Shaping a minibinder against a Bacteroidota SET domain protein

Our target was a SET domain-containing protein from Bacteroidota, possibly a single domain of it: MALLEKHLEVRESSIPGAGKGLFTDKHIPKGTRIVEYKGRIRTWKEVENEDDNYYIFYVNEDRIIDASNHQKSLARFINDAKGLQKIKGLSNNAQFVIDGLRVFVDAIKDIPAGNEIFLGYGKEYWQVIRTNQKLDAKNK

The starting design was a 90-residue helical minibinder: MSEDLEEELRSAESSKEFLRKVLRALRDVDLNSEEEVEELLELAGEALVGLVSPGYIGYMLEKIRRIIRIIKEEEFESFEEMEDYVLSRQ

This is the structural model for those sequences.
Amino acid sequence: MALLEKHLEVRESSIPGAGKGLFTDKHIPKGTRIVEYKGRIRTWKEVENEDDNYYIFYVNEDRIIDASNHQKSLARFINDAKGLQKIKGLSNNAQFVIDGLRVFVDAIKDIPAGNEIFLGYGKEYWQVIRTNQKLDAKNK
Amino acid sequence: MSEDLEEELRSAESSKEFLRKVLRALRDVDLNSEEEVEELLELAGEALVGLVSPGYIGYMLEKIRRIIRIIKEEEFESFEEMEDYVLSRQ
Repeated sequence: MALLEKHLEVRESSIPGAGKGLFTDKHIPKGTRIVEYKGRIRTWKEVENEDDNYYIFYVNEDRIIDASNHQKSLARFINDAKGLQKIKGLSNNAQFVIDGLRVFVDAIKDIPAGNEIFLGYGKEYWQVIRTNQKLDAKNK
Repeated sequence: MSEDLEEELRSAESSKEFLRKVLRALRDVDLNSEEEVEELLELAGEALVGLVSPGYIGYMLEKIRRIIRIIKEEEFESFEEMEDYVLSRQ
């Protein structure tokens, strides 16, 4: 089942030099699950030497999501507002959420129609990853 | 010191150059200290913000974790030997 893909559009990013970005044609309320980071499922052993593949998402050793040739993976186009240059008025409005074995993009604030979706990597993302790793270690 | 290291890491023009810079920073890290290792990993991740996708950052940091494990398990005779071993496998 698609999330909000029908309302998302890939076009030139609001950030100069960032290439393509992902935009919404409708208002997205805070807390909404926007899109899944879709791709081919690979293992660490398959990707460990693909340092030039920038469209991989590491979940764990046996689950790396590779969006490099996945035409319907819209999440791969989402930029960080702290990108190549600071643009006044642009800020991160979404975050990655790992839910079981799947990776989603959730709104962390209201995103007006016509706006670009930006997600931050920052400390919030690392806290989710570290928390999941600690739980896995305890449950061995 | 962390601001200087983060700026140095952000200056890398390739994944291999980034990794080489991280290896050199590891000389000043107590690899048996979880806190020091996590601080380096957080700084390396922050250095990549805005340059590559978040998912790729996770990949690169896992690669660094595995390199740290190799360094702790192997007895390299020199930093150059370790650097050559690690980077030739990329």

The site ran along the target's loop and strand from Asp51 to Tyr58, flanked by its aromatic residues Trp44, Phe96, Tyr121 and Trp126. The binder met this surface mainly with its fourth helix. Computation supplied every structure and every verdict on binding, and nothing was measured. Each candidate was built on, and compared with, the best design so far, which I will call the template.

The first candidate, Val49Phe, Tyr56Lys and Arg66Ala, was thought to leave the binder less able to bind. Lys56 still hydrogen-bonded to the target's backbone but lost the tyrosine's packing against the target's Asp51, Asn53, Tyr54 and Ile56. Ala66 gave up the target's Trp44 and a salt bridge to its Glu61. Those losses probably outweighed Phe49's added loop contact.

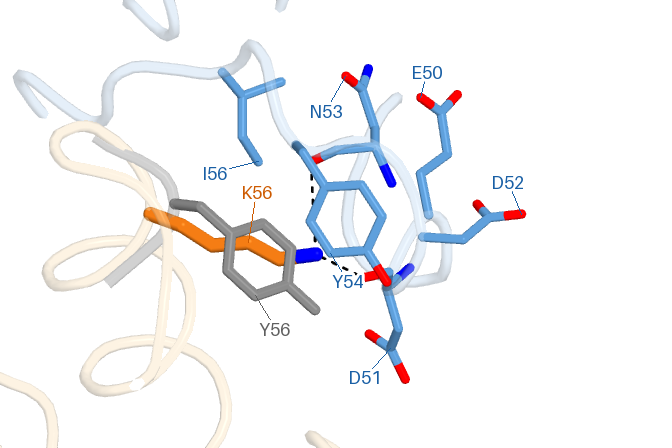
Tyr56Lys beside target Asp51, Asn53 and Tyr54, with the old side chain gray, the new one orange and target residues blue. Throughout, dashed lines are the polar contacts of just the one model drawn; some don't hold up in repeat predictions, and the text doesn't count them.

The model said that Val49Ala, Gly55Ser and Gly58Ser strengthened the interface. Early in the fourth helix, Ser55 hydrogen-bonded to the target's Tyr37 and Ile56 backbone and nestled against its Phe57 and Phe96. Ser58 bonded to the target's Tyr125 and Tyr58 backbone, while Ala49 shifted from target Tyr121 to Lys82. Small hydroxyl groups plausibly filled room the glycines had left, although the substitutions were not separated. This became the template.

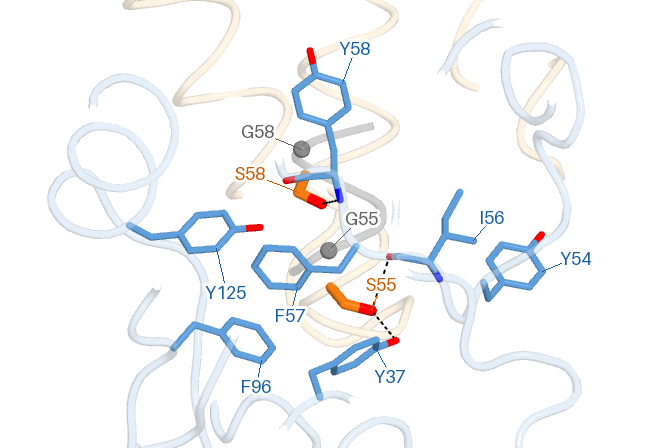
Gly55Ser and Gly58Ser with target Tyr37, Ile56, Phe57, Tyr58 and Tyr125.

Ser55Thr, Ser58Met and Leu61Met left the predicted hold on the target far looser. Thr55 kept its aromatic neighbours but traded serine's hydrogen bonds for one to the target's Tyr54 backbone. Met58 exchanged its polar bonds for packing, and Met61 touched the same residues as leucine. Extra hydrophobic contact apparently could not replace well-placed hydroxyls.

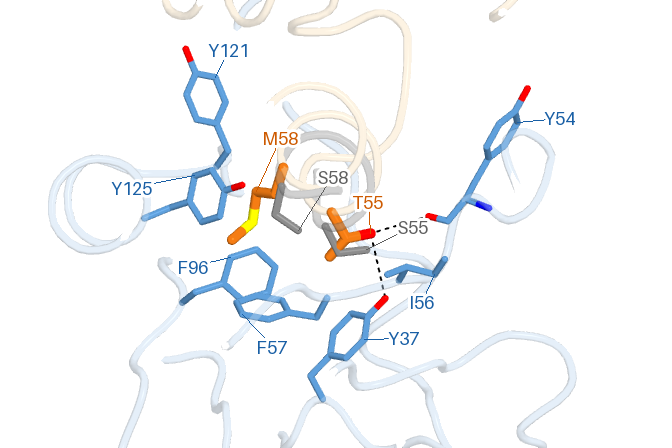
Ser55Thr and Ser58Met among target Tyr37, Phe57, Phe96 and Tyr125.

Arg10Tyr, Leu61Arg and Arg89Gln were computed to reduce affinity sharply. No reliable complex emerged, so I can speak only of the old contacts. Arg10 had bonded to the target's Gly83 backbone, and Arg89 had paired with its Glu48. Leu61 had rested on the target's Tyr121 and Trp126, where a charge might be costly to bury.

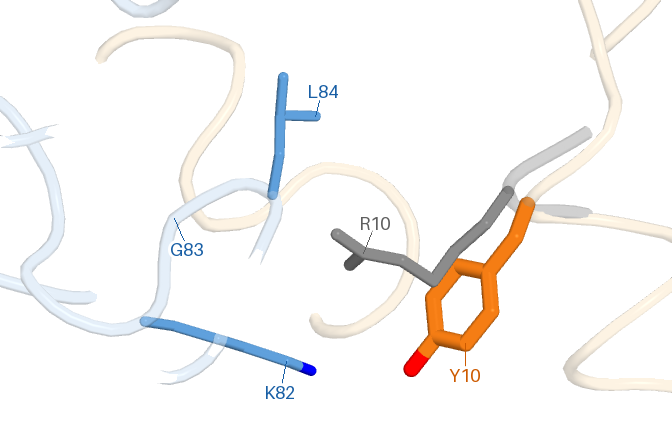
Arg10Tyr, laid onto the template's pose, near target Lys82, Gly83 and Leu84.

Under Leu51Gln, Ser53Pro and Glu62Ala, predicted binding improved. In the binder's loop, Gln51 mostly withdrew from target Leu84, while Pro53 lay against target Tyr54 as well as Tyr55. Ala62 lost glutamate's contact with target Trp44 and its hydrogen bond to Tyr58, but its backbone bonded to target Gln133. The binder's Glu34 and Glu38 also gained salt bridges to target Lys134. Proline may have stiffened the loop, and the smaller alanine may have let the target's helix approach. All three substitutions were carried into the template.

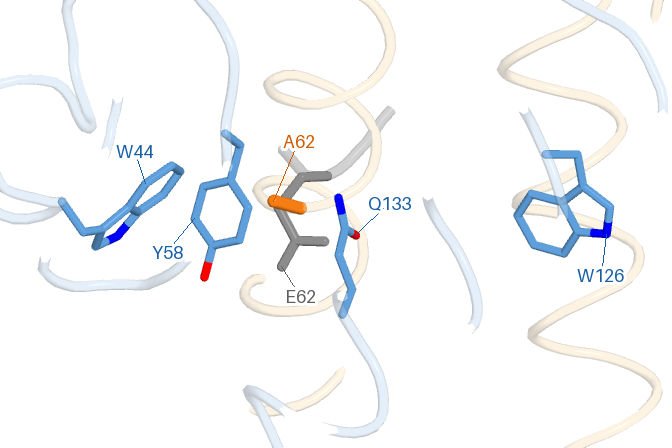
Glu62Ala with target Trp44, Tyr58, Trp126 and Gln133.

Gly50Ser, Val52Phe and Ser55His were thought to leave the binder much less able to bind. The two loop substitutions gained no new partners. His55 kept a hydrogen bond to target Tyr37 and touched more residues, but lost the bond to the target's Ile56 backbone. Its ring may have been too large for that recess.

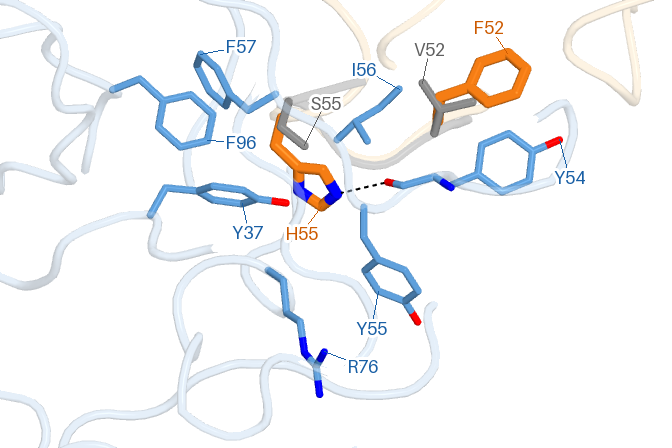
Ser55His and Val52Phe with target Tyr37, Tyr54, Phe57 and Phe96.

According to the model, Pro53Thr, Tyr56His and Arg89Lys greatly weakened the interface. Thr53 bonded to the target's Tyr54 backbone but let go of its Tyr55. His56 hydrogen-bonded to target Asn53 instead of packing on it, and Lys89, in the fifth helix, only grazed target Asn49. Reduced packing along this target loop was one possible cause.

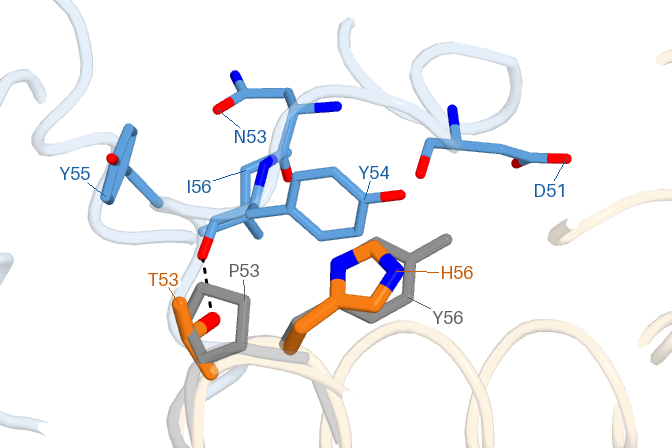
Tyr56His and Pro53Thr along the target loop from Asp51 to Tyr55.

With Glu46Leu, Gly50Gln and Ser55Phe, the modelled grip became far looser. Leu46, in the third helix, lost target Tyr121, while Gln50 found the target's backbone around Lys82. Phe55 reached further, to target Ala75 and Leu119, but its side chain could make neither of serine's hydrogen bonds. Aromatic surroundings did not seem to call for an aromatic residue.

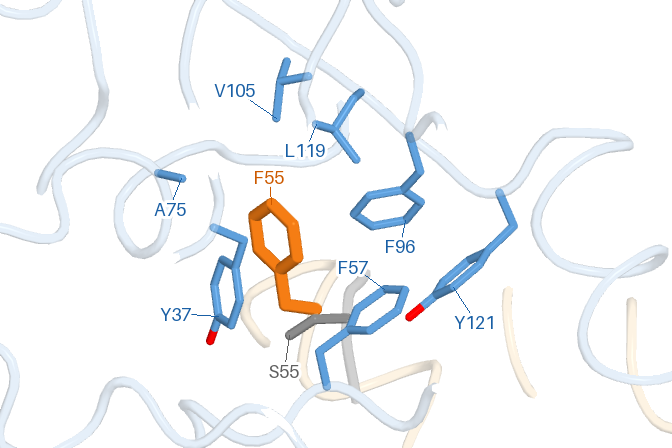
Ser55Phe among target Tyr37, Phe57, Ala75, Phe96 and Leu119.

Arg10His, Gly45Pro and Arg66His made an affinity-reducing combination in the predictions. His10 left the interface. His66 kept target Trp44 and bonded to Glu48, but lost arginine's links to target Tyr58 and Asp136. Pro45 touched target Tyr121 and Trp126, yet the binder's Glu38 and Leu41 slipped off that tryptophan, perhaps because proline disturbed their helix.

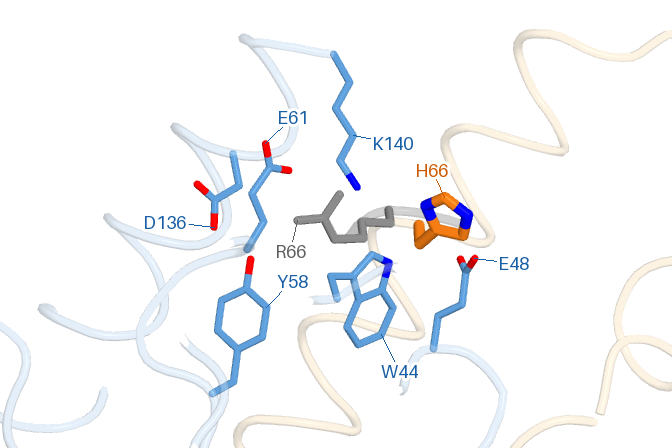
Arg66His with target Trp44, Glu48, Tyr58 and Asp136.

Predicted binding was severely impaired by Glu42Leu, Tyr56Phe and Arg69Ser. Phe56 kept the tyrosine's packing but lost its hydrogen bond to the target's Asp51 backbone. Leu42 stayed on target Trp126 without its bond to Tyr121, and Ser69 made no lasting contact. The missing hydroxyl may have mattered, but it was not tested alone.

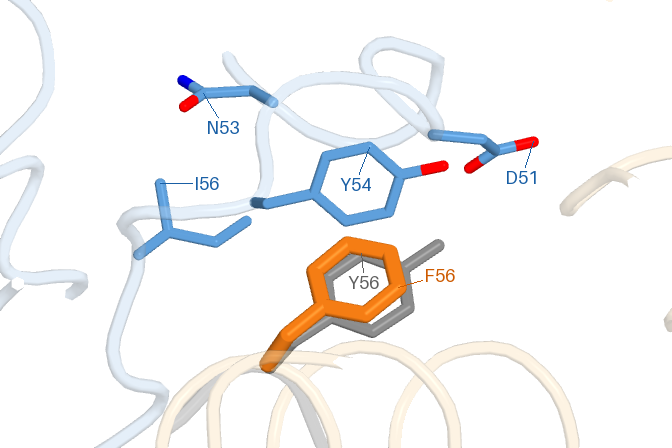
Tyr56Phe beside target Asp51, Asn53, Tyr54 and Ile56.

The Ala49Ile, Ser58Gly and Tyr59Phe candidate was expected to bind less well. Phe59 still lay against the target's Trp44, Val47 and Ile56, but lost hydrogen bonds to its Asp51 and the backbone of Val47 and Glu48. Gly58 gave up target Phe57, Tyr58 and Ile129, and Ile49 moved from target Tyr121 to Asp80 and Lys82. Removing hydroxyls again looked costly.

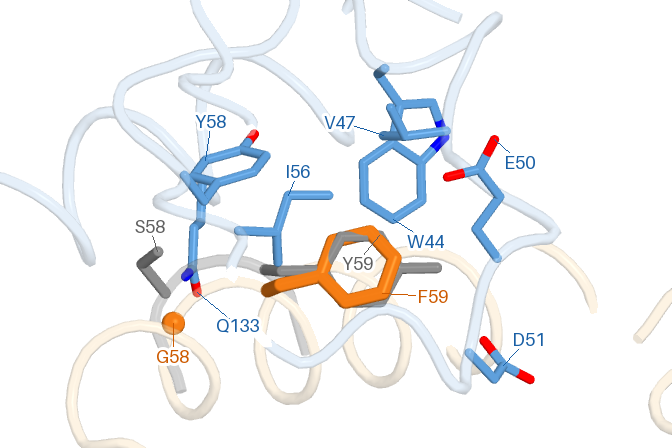
Tyr59Phe and Ser58Gly with target Trp44, Val47, Asp51 and Tyr58.

The model had Leu41Phe, Arg66Leu and Arg69Met weakening the interface considerably. Phe41 simply replaced leucine against target Trp126, and Met69 removed a positive charge near target Lys140. Leu66 retained target Trp44 but lost the Tyr58 hydrogen bond and Asp136 salt bridge, suggesting that arginine offered more than its hydrocarbon stem.

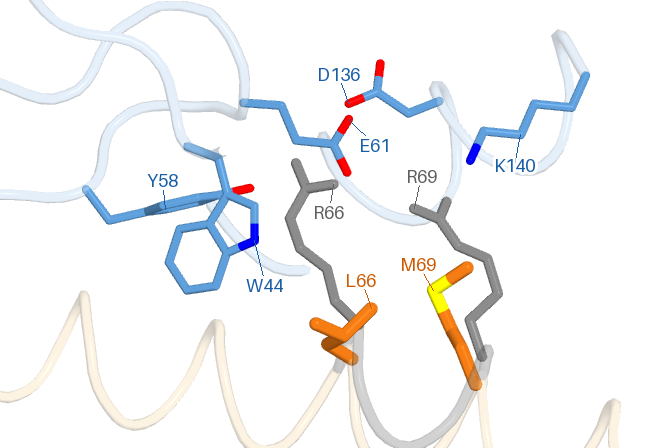
Arg66Leu and Arg69Met near target Trp44, Tyr58, Asp136 and Lys140.

Ile57Tyr, Ala62Trp and Arg65His loosened the computed hold. Yet each added contacts: Tyr57 bonded to target Asp80, Trp62 spread from target Trp44 to Asp136, and His65 bonded to that aspartate. These gains did not explain the result. The binder's third helix did lose contacts with target Tyr121 and Lys134, so the added bulk may have shifted it.

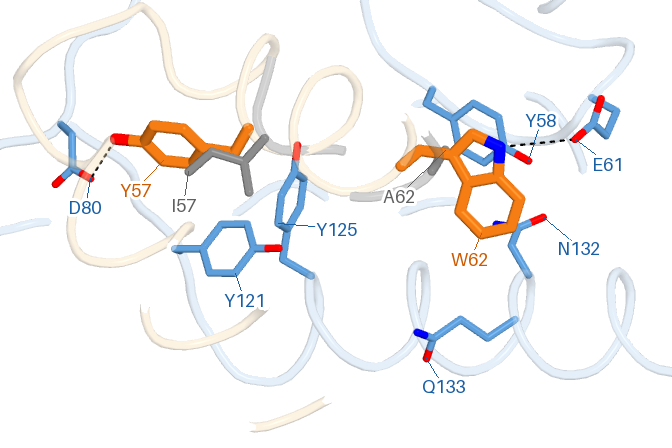
Ala62Trp and Ile57Tyr with target Tyr58, Asp80, Tyr121 and Gln133.

Glu38Ser, Glu42Lys and Tyr56Arg brought a large predicted loss of affinity. Ser38 gave up salt bridges to the target's Arg130 and Lys134, while Lys42 stayed on target Trp126 but lost the bond to Tyr121. Arg56 bonded to the target's loop backbone but packed only against its Tyr54. Removing acids from the helix facing that basic patch probably contributed.

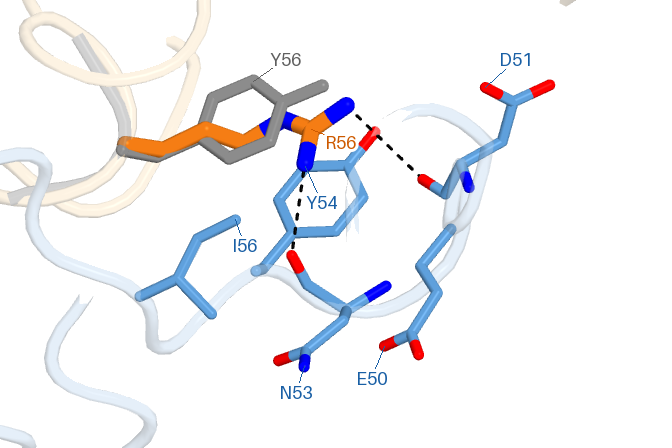
Tyr56Arg beside target Asp51, Asn53 and Tyr54.

Under Ala49Lys, Tyr56Glu and Arg66Glu, computed binding was badly impaired. The model could not place the binder with confidence, leaving no new contacts to read. In the template's pose, Glu56 would sit by the target's Asp51 and Glu66 by its Asp136, so repulsion was a reasonable guess.

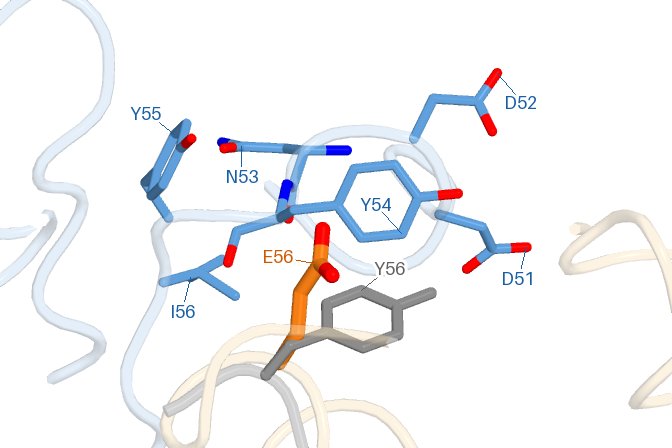
Tyr56Glu, laid onto the template's pose, near target Asp51, Asp52 and Tyr54.

Glu38Lys, Tyr56Trp and Ser58Phe were thought to leave the binder far less able to bind. Lys38 lost the salt bridges to target Arg130 and Lys134. Trp56 kept its bond to the target's Asp51 backbone but no longer packed on Asp51 or Asn53. Phe58, like methionine earlier, traded hydrogen bonding for packing on target Tyr121 and Tyr125. Charge reversal and crowding were both plausible causes.

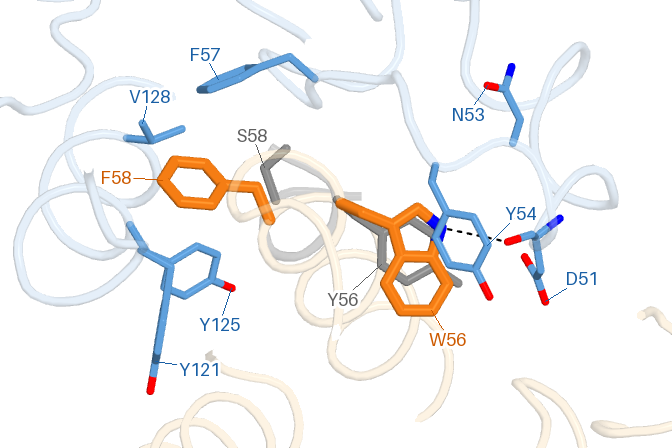
Ser58Phe and Tyr56Trp with target Asp51, Tyr54, Phe57, Tyr121 and Tyr125.

The best design overall therefore carried Val49Ala, Leu51Gln, Ser53Pro, Gly55Ser, Gly58Ser and Glu62Ala. It was predicted to bind far better than the start, with a confidently modelled interface: MSEDLEEELRSAESSKEFLRKVLRALRDVDLNSEEEVEELLELAGEALAGQVPPSYISYMLAKIRRIIRIIKEEEFESFEEMEDYVLSRQ

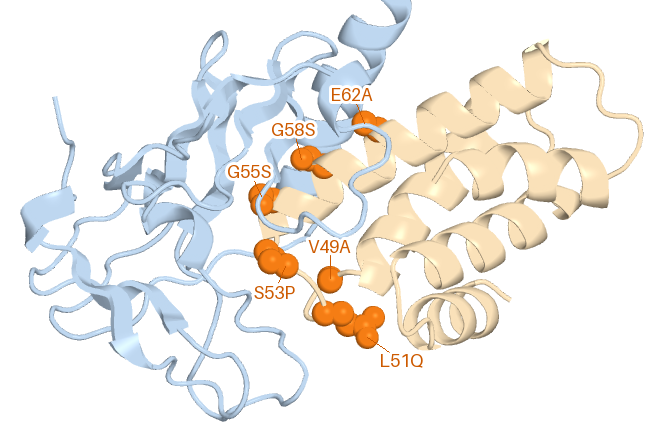
The whole final complex, with the target pale blue, the binder pale orange and side chains that differ from the start as orange spheres.

So what did this target want? Because substitutions always came in groups, each preference remained an inference. The predictions favored a fourth helix with small serines at binder positions 55 and 58, hydrogen-bonding to the target's Tyr37 and strand backbone. They favored tyrosines at binder positions 56 and 59, combining ring packing with hydrogen bonds around target Asp51. Around that core, they favored the binder's Pro53 against the target's loop tyrosines, a hydrophobic Leu61 on target Trp126, a small Ala62, Arg66 reaching target Trp44 and Asp136, and Glu34 and Glu38 facing the target's basic helix. They argued against enlarging binder positions 55, 58 or 62, stripping the hydroxyls from the core, and placing like charges opposite target Asp51, Asp136 or Lys134.